# A nanobody against the toxin ParE4

An arginine on a helix of ParE4, a toxin from Brevundimonas, was the most distinctive residue of this binding site. Charged at its tip but hydrocarbon along its stem, it lay against both CDR1 and CDR2 of the starting nanobody.

Target sequence: MTRLRLSEDAEADLRLIFWQGLEMFGARQTETYISGLEDQLQQLLLFPDTGRLHTDIQPPVRVQPYGAHVIIYEHIDDIVAVLRIRSAREDWTASPLGSDWP

Starting nanobody: QVQLQESGGGLVQAGGSLRLTCALSERLSILYVFGWFRQPPGKEREFVASLDSFILITHYTDSVKGRFTISRDNAENTLYLQMNSLKTEDTAVYYCAAKRKFRNSDPDEYDYWGQGTQVTVSS

Co-folded model of the target and the binder:
């Protein structure tokens, strides 16, 4: 049975998305966005290979767009491991696994 | 849906310790608020502790502060209640509970409950 895990970095990304969204759009819109992101993560659990595999990135990762973000993850054995949730407007292809938190 | 199962209860002498475990079926535990509740003999179920996994804030009822610790292990998908310096008045059936932080239609109520584990503290 496939399992879903978020890395510590991905959890921090999700919190940052919430706090930034709260400041920019208010609570209602942000909570709706987070709920939709949760739904997308559940879809990846059902269909783990949906995200496009990027072999031009080392190590290779799968990328699934959602709204203004991309979910960067890997599917290995029975685990969908979410590594980051990055802004779609960043150049995440240059550094997919990360920058330091501000 | 979310399924919760408690374990780790038993008989312990006053002053002793137990760690209760709650196995979670949910994979996105960061999006939940978790709670421990207890029902002493002949009494109504009462709040013990809560953990909001998203904002990382805990709350404890006054009678357990400094003695009990709620925590979560994301890798094992498990919620814990560490109970130290146990007293006879801590005797109860202990329940773990969960509610979705962003989808709960009633923010004051827990939606998912375990079946309970008995803790008995002897003098």
């Amino acid at each position: 049975m496939t399992r879903l895990r978020l890395s510590e970095d991905a959890e921090a990304d999700l919190r940052l998305i919430f706090w930034q969204g709260l400041e920019m759009f208010g609570a209602r819109q942000t909570e709706t966005y987070i709920s939709g992101l949760e739904d997308q993560l559940q879809q990846l659990l059902l269909f783990p290979d949906t995200g496009r595999l990027h072999t031009d990135i080392q190590p290779p990762v799968r990328v699934q767009p959602y709204g203004a973000h991309v979910i960067i993850y890997e599917h290995i054995d029975d685990i969908v491991a979410v590594l980051r949730i990055r802004s779609a407007r960043e150049d995440w292809t240059a550094s997919p696994l990360g920058s330091d938190w501000p | 849906q979310v399924q919760l199962q408690e374990s780790g209860g038993g008989l312990v002498q006053a002053g002793g310790s137990l760690r209760l475990t709650c196995a979670l079926s949910e994979r996105l535990s960061i999006l939940y608020v978790f709670g421990w509740f207890r029902q002493p003999p002949g009494k109504e179920r009462e709040f013990v502790a809560s953990l909001d996994s998203f904002i990382l804030i805990t709350h404890y009822t006054d009678s357990v502060k400094g003695r009990f610790t709620i925590s979560r292990d994301n890798a094992e998908n498990t919620l814990y209640l560490q109970m130290n310096s146990l007293k006879t008045e801590d005797t109860a059936v202990y329940y773990c509970a969960a509610k979705r932080k962003f989808r709960n239609s009633d923010p004051d109520e827990y939606d998912y409950w375990g079946q309970g584990t008995q803790v008995t503290v002897s003098s």

Numbering runs sequentially along each chain, without an antibody scheme. All structures and changes in binding were computational predictions, and none was checked by experiment.

That arginine, Arg15, shared a helical stretch of the target with Glu11, Leu14, Phe18 and Trp19. Another helical stretch supplied Glu31, Ile34, Ser35 and an acidic patch formed by Glu38 and Asp39, while Leu4, Arg5 and Leu6 lay on a strand. Each variant was made from and compared with the baseline, the best design up to that point.

## CDR2 and CDR3 against the helices

Changing the nanobody's Ser53 to Trp in CDR2 and Phe102 to His in CDR3 was predicted to be strongly deleterious. In the baseline, Ser53 made a backbone hydrogen bond with target Arg15, and Phe102 rested on target Phe18, Glu31 and Ile34. The variant could not be placed reliably on the toxin. Tryptophan may have crowded the backbone contact, or histidine may have been too polar for a largely hydrophobic surface.

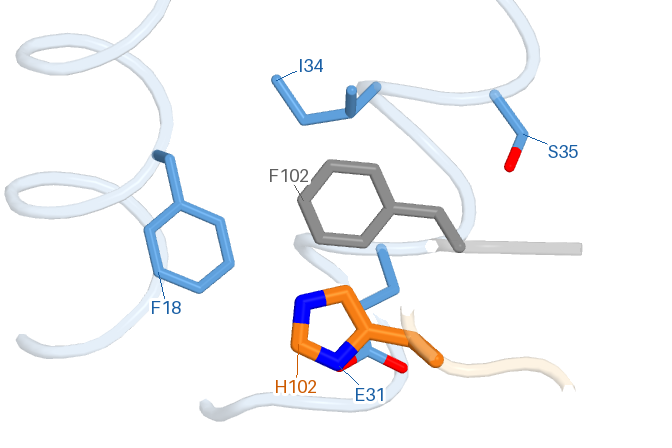
Phe102 to His, overlaid on the baseline pose near target Phe18, Glu31, Ile34 and Ser35, with the old side chain gray, the new one orange and target residues blue. Dashes in these pictures mark polar contacts in a single prediction; the discussion ignores those that don't recur across predictions.

Leu56 to Pro in CDR2, combined with Arg103 to Tyr in CDR3, was predicted to impair binding severely. Leu56 had leaned on target Arg15, and Arg103 had formed salt bridges with target Glu38 and Asp39. No dependable pose emerged. Tyrosine removed a positive charge facing the acidic patch, and proline restricts the backbone, so either could have been responsible.

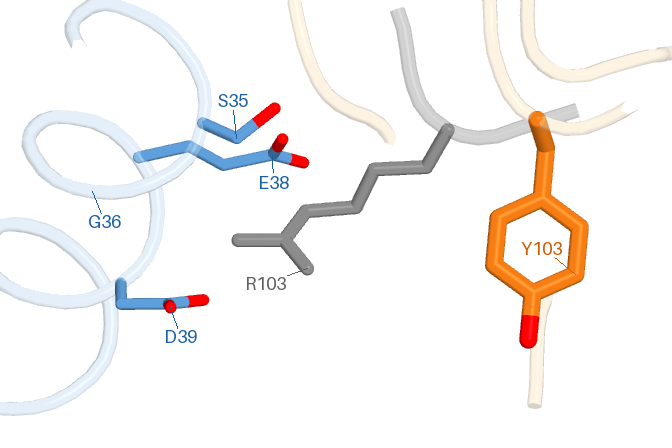
Arg103 to Tyr, overlaid on the baseline pose near target Ser35, Glu38 and Asp39.

On its own, Phe102 to Thr in CDR3 was predicted to be highly deleterious, and the model lost confidence in where the nanobody sat. A short, polar threonine probably could not cover target Phe18, Ile34 and the stem of Glu31 as the ring had. Together with the histidine variant, this suggested a need for a large nonpolar side chain.

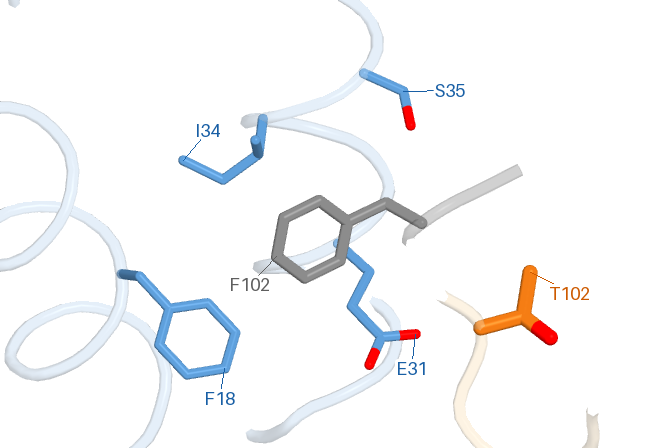
Phe102 to Thr, overlaid on the baseline pose near target Phe18, Glu31, Ile34 and Ser35.

Pairing Leu56 to Phe in CDR2 with Arg100 to Leu in CDR3 was predicted to impair binding. The baseline had Leu56 against target Arg15 and Arg100 in a salt bridge with target Glu38, which leucine cannot form. The variant's pose was uncertain, and the lost charge could not be separated from the added bulk in CDR2.

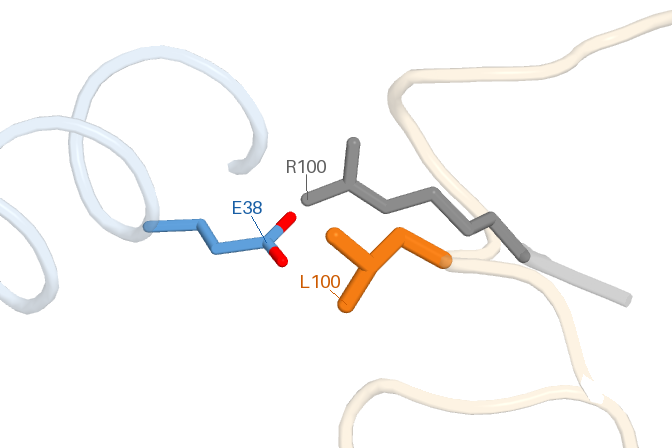
Arg100 to Leu, shown with target Glu38.

## Around the acidic patch and Arg15

Arg103 to Lys in CDR3 was predicted to be beneficial. Arginine had paired with both Glu38 and Asp39 of the target. Lysine kept the salt bridge to Asp39, lay against Glu38, and hydrogen-bonded to the side chain and backbone of target Ser35. The nanobody's Phe102 also came into contact with Ser35. The compact ammonium group seemed to fit among these oxygens better than the broad guanidinium had, and this variant became the baseline.

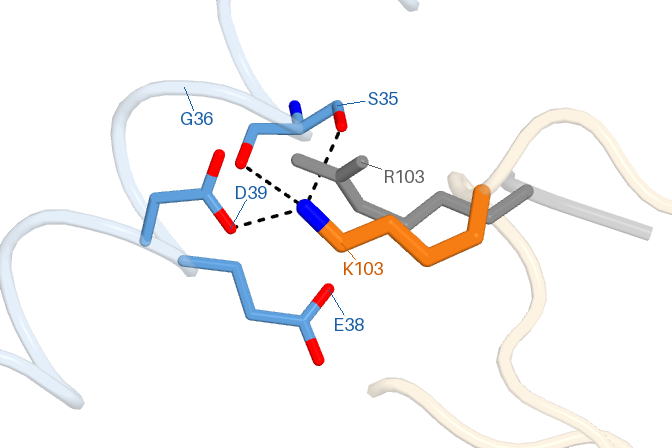
Arg103 to Lys, shown with target Ser35, Glu38 and Asp39.

For Arg100 to Asn in CDR3, the prediction was a large loss of binding. Arginine had reached across to the carboxylate of target Glu38, whereas the asparagine variant had no well-defined pose. Asparagine can donate hydrogen bonds, but it is short and uncharged, which likely made it a poor substitute.

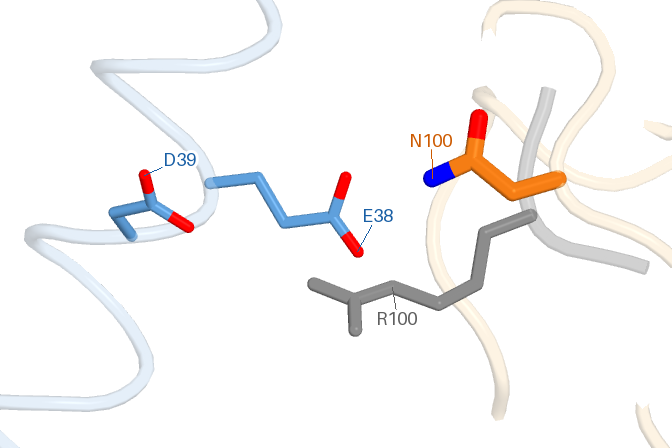
Arg100 to Asn, overlaid on the baseline pose near target Glu38 and Asp39.

Leu56 to Phe in CDR2, this time alone, was predicted to be strongly deleterious. In the current baseline Leu56 only grazed target Arg15, yet the substitution left the complex without a credible arrangement. So light a contact did not explain so large an effect, and the leucine may have mattered to the shape of the loop.

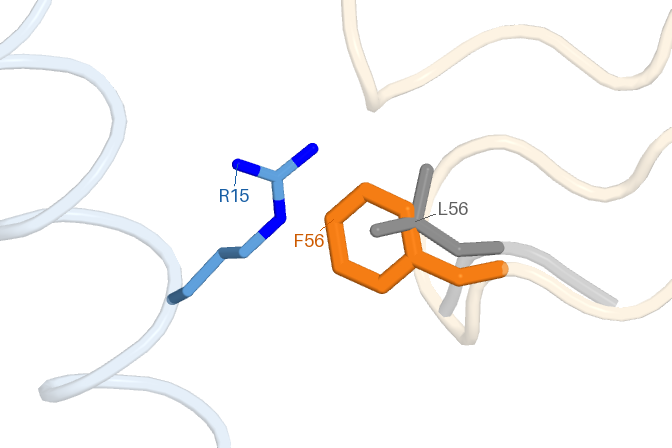
Leu56 to Phe, overlaid on the baseline pose near target Arg15.

Substituting Arg100 to Lys in CDR3 was predicted to impair binding sharply. The positive charge that had faced target Glu38 remained, but the nanobody could no longer be positioned with confidence. Arginine's longer reach or its flat, hydrogen-bonding tip may have been needed. The exchange that was favored at position 103 thus did not transfer to position 100.

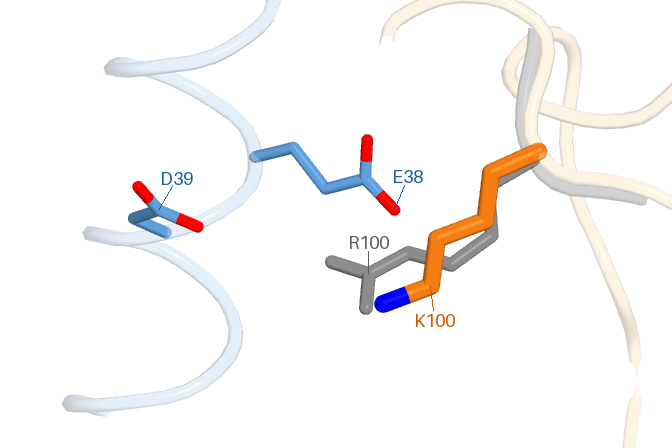
Arg100 to Lys, overlaid on the baseline pose near target Glu38 and Asp39.

## Loop contacts across the helical face

In CDR1, Leu31 to His was predicted to be highly deleterious. The leucine had lain against target Glu38, and the histidine variant gave no trustworthy pose. Glutamate offers nonpolar methylene groups as well as a charge, and a flat, polar imidazole may have suited that surface less well than leucine.

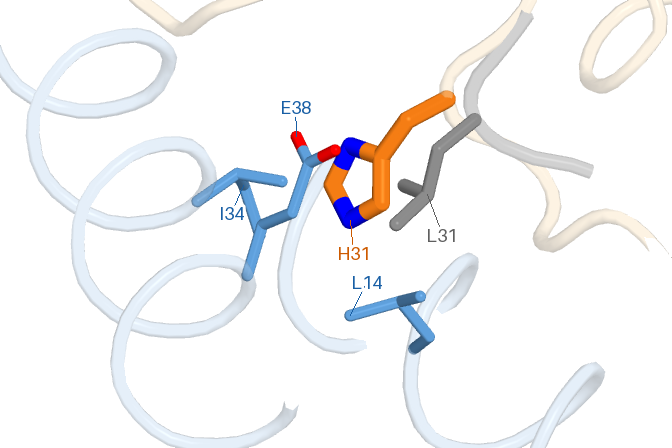
Leu31 to His, overlaid on the baseline pose near target Leu14, Ile34 and Glu38.

The CDR1 substitutions Ile30 to Asp and Leu31 to Asp were together predicted to impair binding greatly. Ile30 had rested on target Glu11 and Arg15, and Leu31 on target Glu38. The variant's placement was unresolved. Both substitutions removed hydrophobic surface and introduced negative charge where a target glutamate had been close, so poorer packing and repulsion were each plausible.

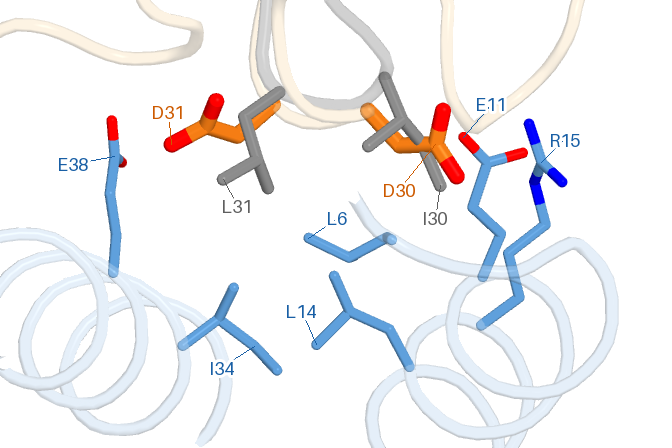
Ile30 to Asp and Leu31 to Asp, overlaid on the baseline pose near target Glu11, Arg15 and Glu38.

With Ile55 to Val and Leu56 to Val in CDR2, binding was predicted to be much weaker. Ile55 had met target Trp19, but Val55 made no consistent contact, while Val56 brushed target Arg15 much as leucine had. The pose shifted, and the nanobody's Lys103 lost a hydrogen bond to target Ser35 as its Arg27 parted from target Arg5. Valine may have been too short to reach Trp19, though neither substitution was tested alone.

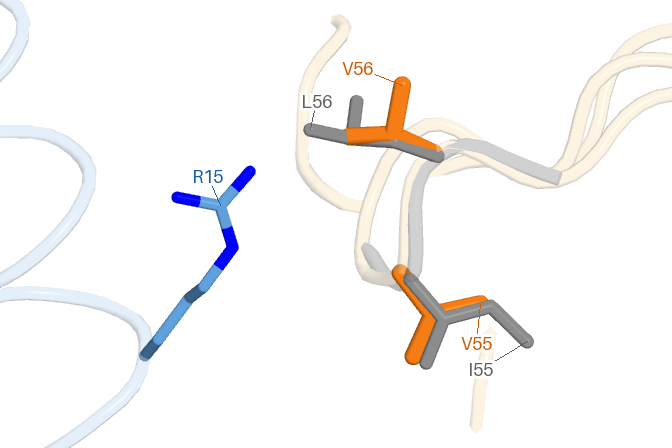
Ile55 to Val and Leu56 to Val near target Arg15, with the baseline nanobody overlaid on the variant's pose.

Arg100 to Tyr in CDR3 was predicted to be severely deleterious, with no convincing model of the complex. Tyrosine offered length and a hydroxyl group, but could not reproduce the salt bridge to target Glu38. Along with the leucine, asparagine and lysine variants, it pointed to a need for both the charge and the shape of arginine.

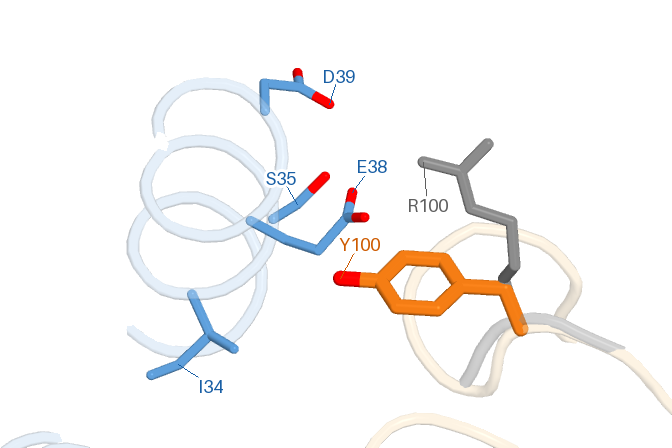
Arg100 to Tyr, shown with target Ile34, Ser35, Glu38 and Asp39.

A large drop in binding was predicted for Phe54 to Gln in CDR2. The ring had nestled against target Leu14, Arg15 and Phe18, and the residue also made a backbone hydrogen bond with Arg15. The variant had no reliable pose. Glutamine keeps the same backbone, so loss of the broad nonpolar face was the likelier cause.

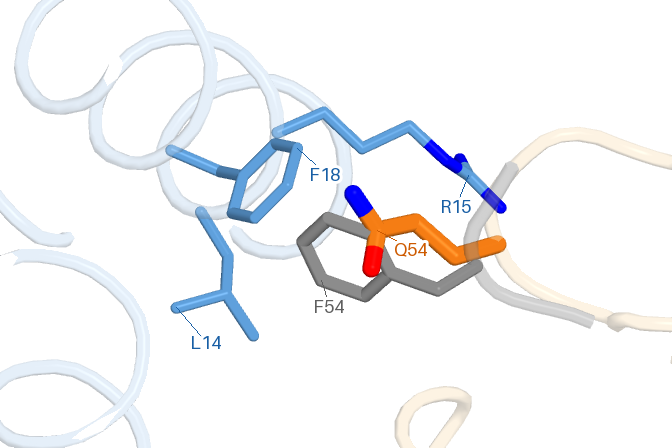
Phe54 to Gln, overlaid on the baseline pose near target Leu14, Arg15 and Phe18.

## CDR1, the strand and neighboring contacts

Leu28 to Ala in CDR1, made with Phe54 to Ile in CDR2, was predicted to be strongly deleterious. Leu28 had touched Leu4 and Leu6 on the target's strand, and Phe54 had covered target Leu14, Arg15 and Phe18. The resulting pose was too uncertain to interpret. Both replacements were nonpolar but smaller, and either may have left a gap.

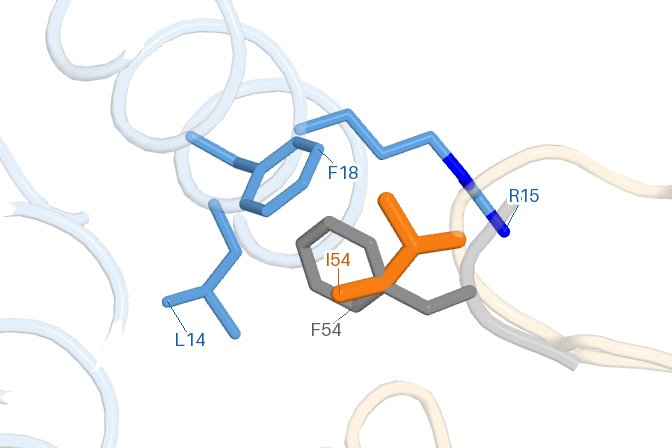
Phe54 to Ile, shown with target Leu14, Arg15 and Phe18.

Enlarging CDR1 with Ile30 to Trp was predicted to impair binding substantially. Isoleucine had contacted target Glu11 and Arg15. Tryptophan kept Glu11 and reached Leu6 and Leu14, but gave up Arg15, and the nanobody's Leu28 lost its contact with target Leu6. The bulky indole apparently found new hydrophobic partners at the expense of the existing fit.

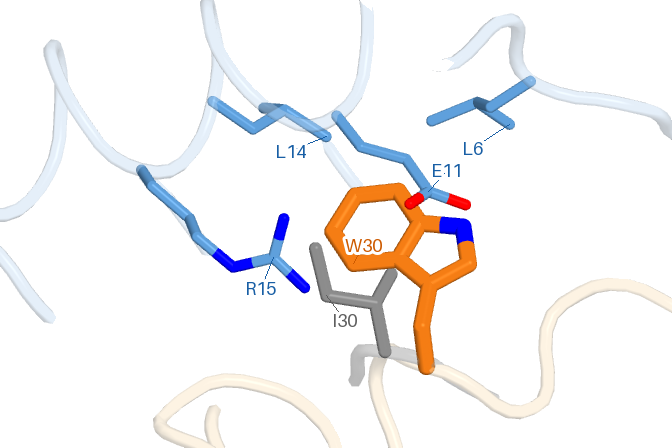
Ile30 to Trp, shown with target Leu6, Glu11, Leu14 and Arg15.

Leu28 to Glu in CDR1, together with Glu109 to Arg in CDR3, was predicted to improve binding. Where leucine had touched target Leu4 and Leu6, Glu28 lay against Arg5 and Leu6, although it also approached the like charge of target Glu11. Position 109 had no persistent target contact before or after, and the nanobody's Arg100 added packing against target Glu38. Glu28 may have eased the repulsion between nanobody Arg27 and target Arg5, or Arg109 may have acted indirectly. Neither was tested alone, and both were carried into the new baseline.

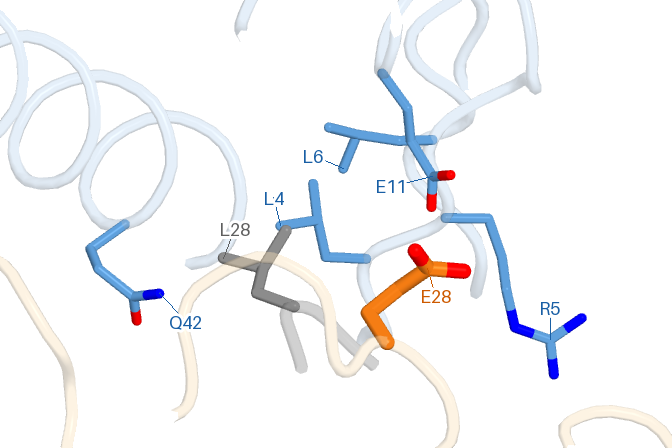
Leu28 to Glu, shown with target Leu4, Arg5, Leu6 and Glu11.

Combining Glu28 to Pro in CDR1 with Lys103 to Arg in CDR3 was predicted to be deleterious. Pro28 touched target Leu4 and Leu6 instead of Arg5 and Leu6, and the nanobody's Arg27 no longer sat close to the like charge of Arg5. Arg103 kept the salt bridge to target Asp39 but lost lysine's hydrogen bonds to Ser35 and its packing on Ser35 and Glu38. This agreed with the earlier preference for lysine, though proline may also have contributed.

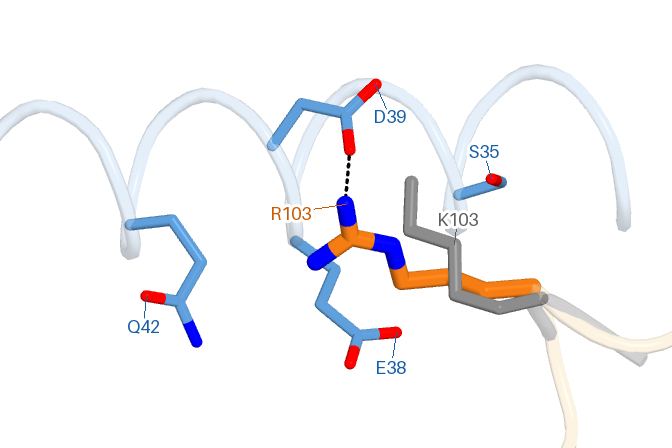
Lys103 to Arg, shown with target Ser35, Glu38, Asp39 and Gln42.

Trimming CDR1 with Leu31 to Ala was predicted to weaken binding greatly. Leucine had sat against target Glu38, and without it no clear pose was found. Alanine adds no polar group, so, alongside the histidine and aspartate variants, the result suggested that this position needed bulk as well as hydrophobicity.

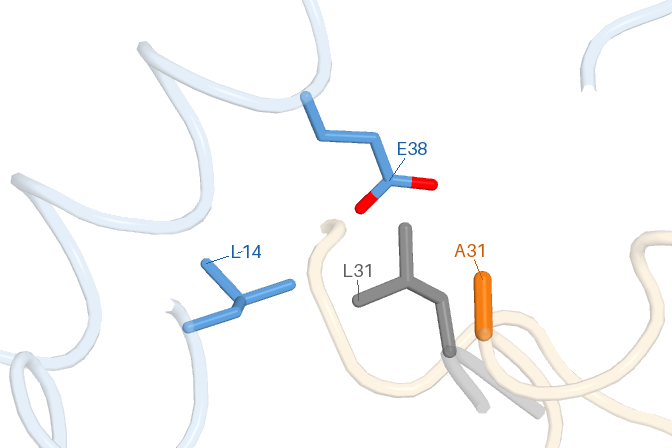
Leu31 to Ala, overlaid on the baseline pose near target Leu14 and Glu38.

## The interface as a whole

The best design carried Leu28 to Glu, Arg103 to Lys and Glu109 to Arg. It was predicted to bind far better than the starting nanobody, and its interface was modelled with confidence.

Final nanobody: QVQLQESGGGLVQAGGSLRLTCALSERESILYVFGWFRQPPGKEREFVASLDSFILITHYTDSVKGRFTISRDNAENTLYLQMNSLKTEDTAVYYCAAKRKFKNSDPDRYDYWGQGTQVTVSS

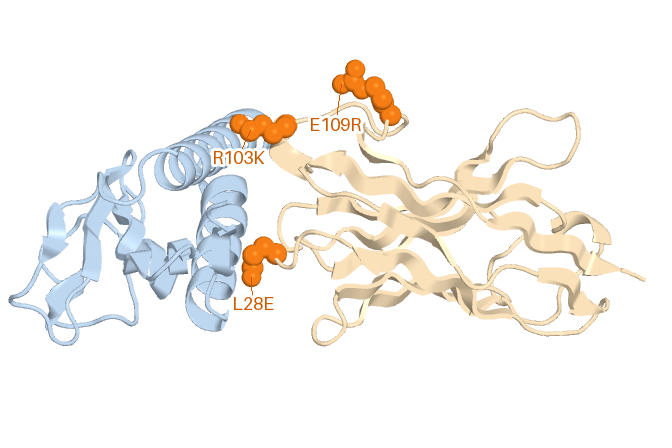
The final complex, with the target pale blue, the nanobody pale orange and the side chains that differ from the start as orange spheres.

The predictions favored positive side chains of particular shapes at the target's acidic patch: arginine at nanobody position 100 for Glu38, and lysine at 103 for Asp39 and Ser35. They also favored large nonpolar rings, with nanobody Phe54 on target Leu14, Arg15 and Phe18, and nanobody Phe102 on target Phe18, Glu31 and Ile34.

Around these, medium-sized aliphatic residues were preferred at nanobody positions 30 and 31, facing target Glu11, Arg15 and Glu38. Ile55 against target Trp19 and the small Ser53 beside Arg15 were retained, although both were only changed in pairs. Position 28, facing the target's strand, accepted glutamate in combination with Arg109.

The predictions argued against replacing Arg100, even with lysine, against smaller or more polar side chains at nanobody positions 31, 54 and 102, and against bulky rings at 30 and 56. Charge matching alone was a poor guide, because the target's charged residues also served as surfaces for packing.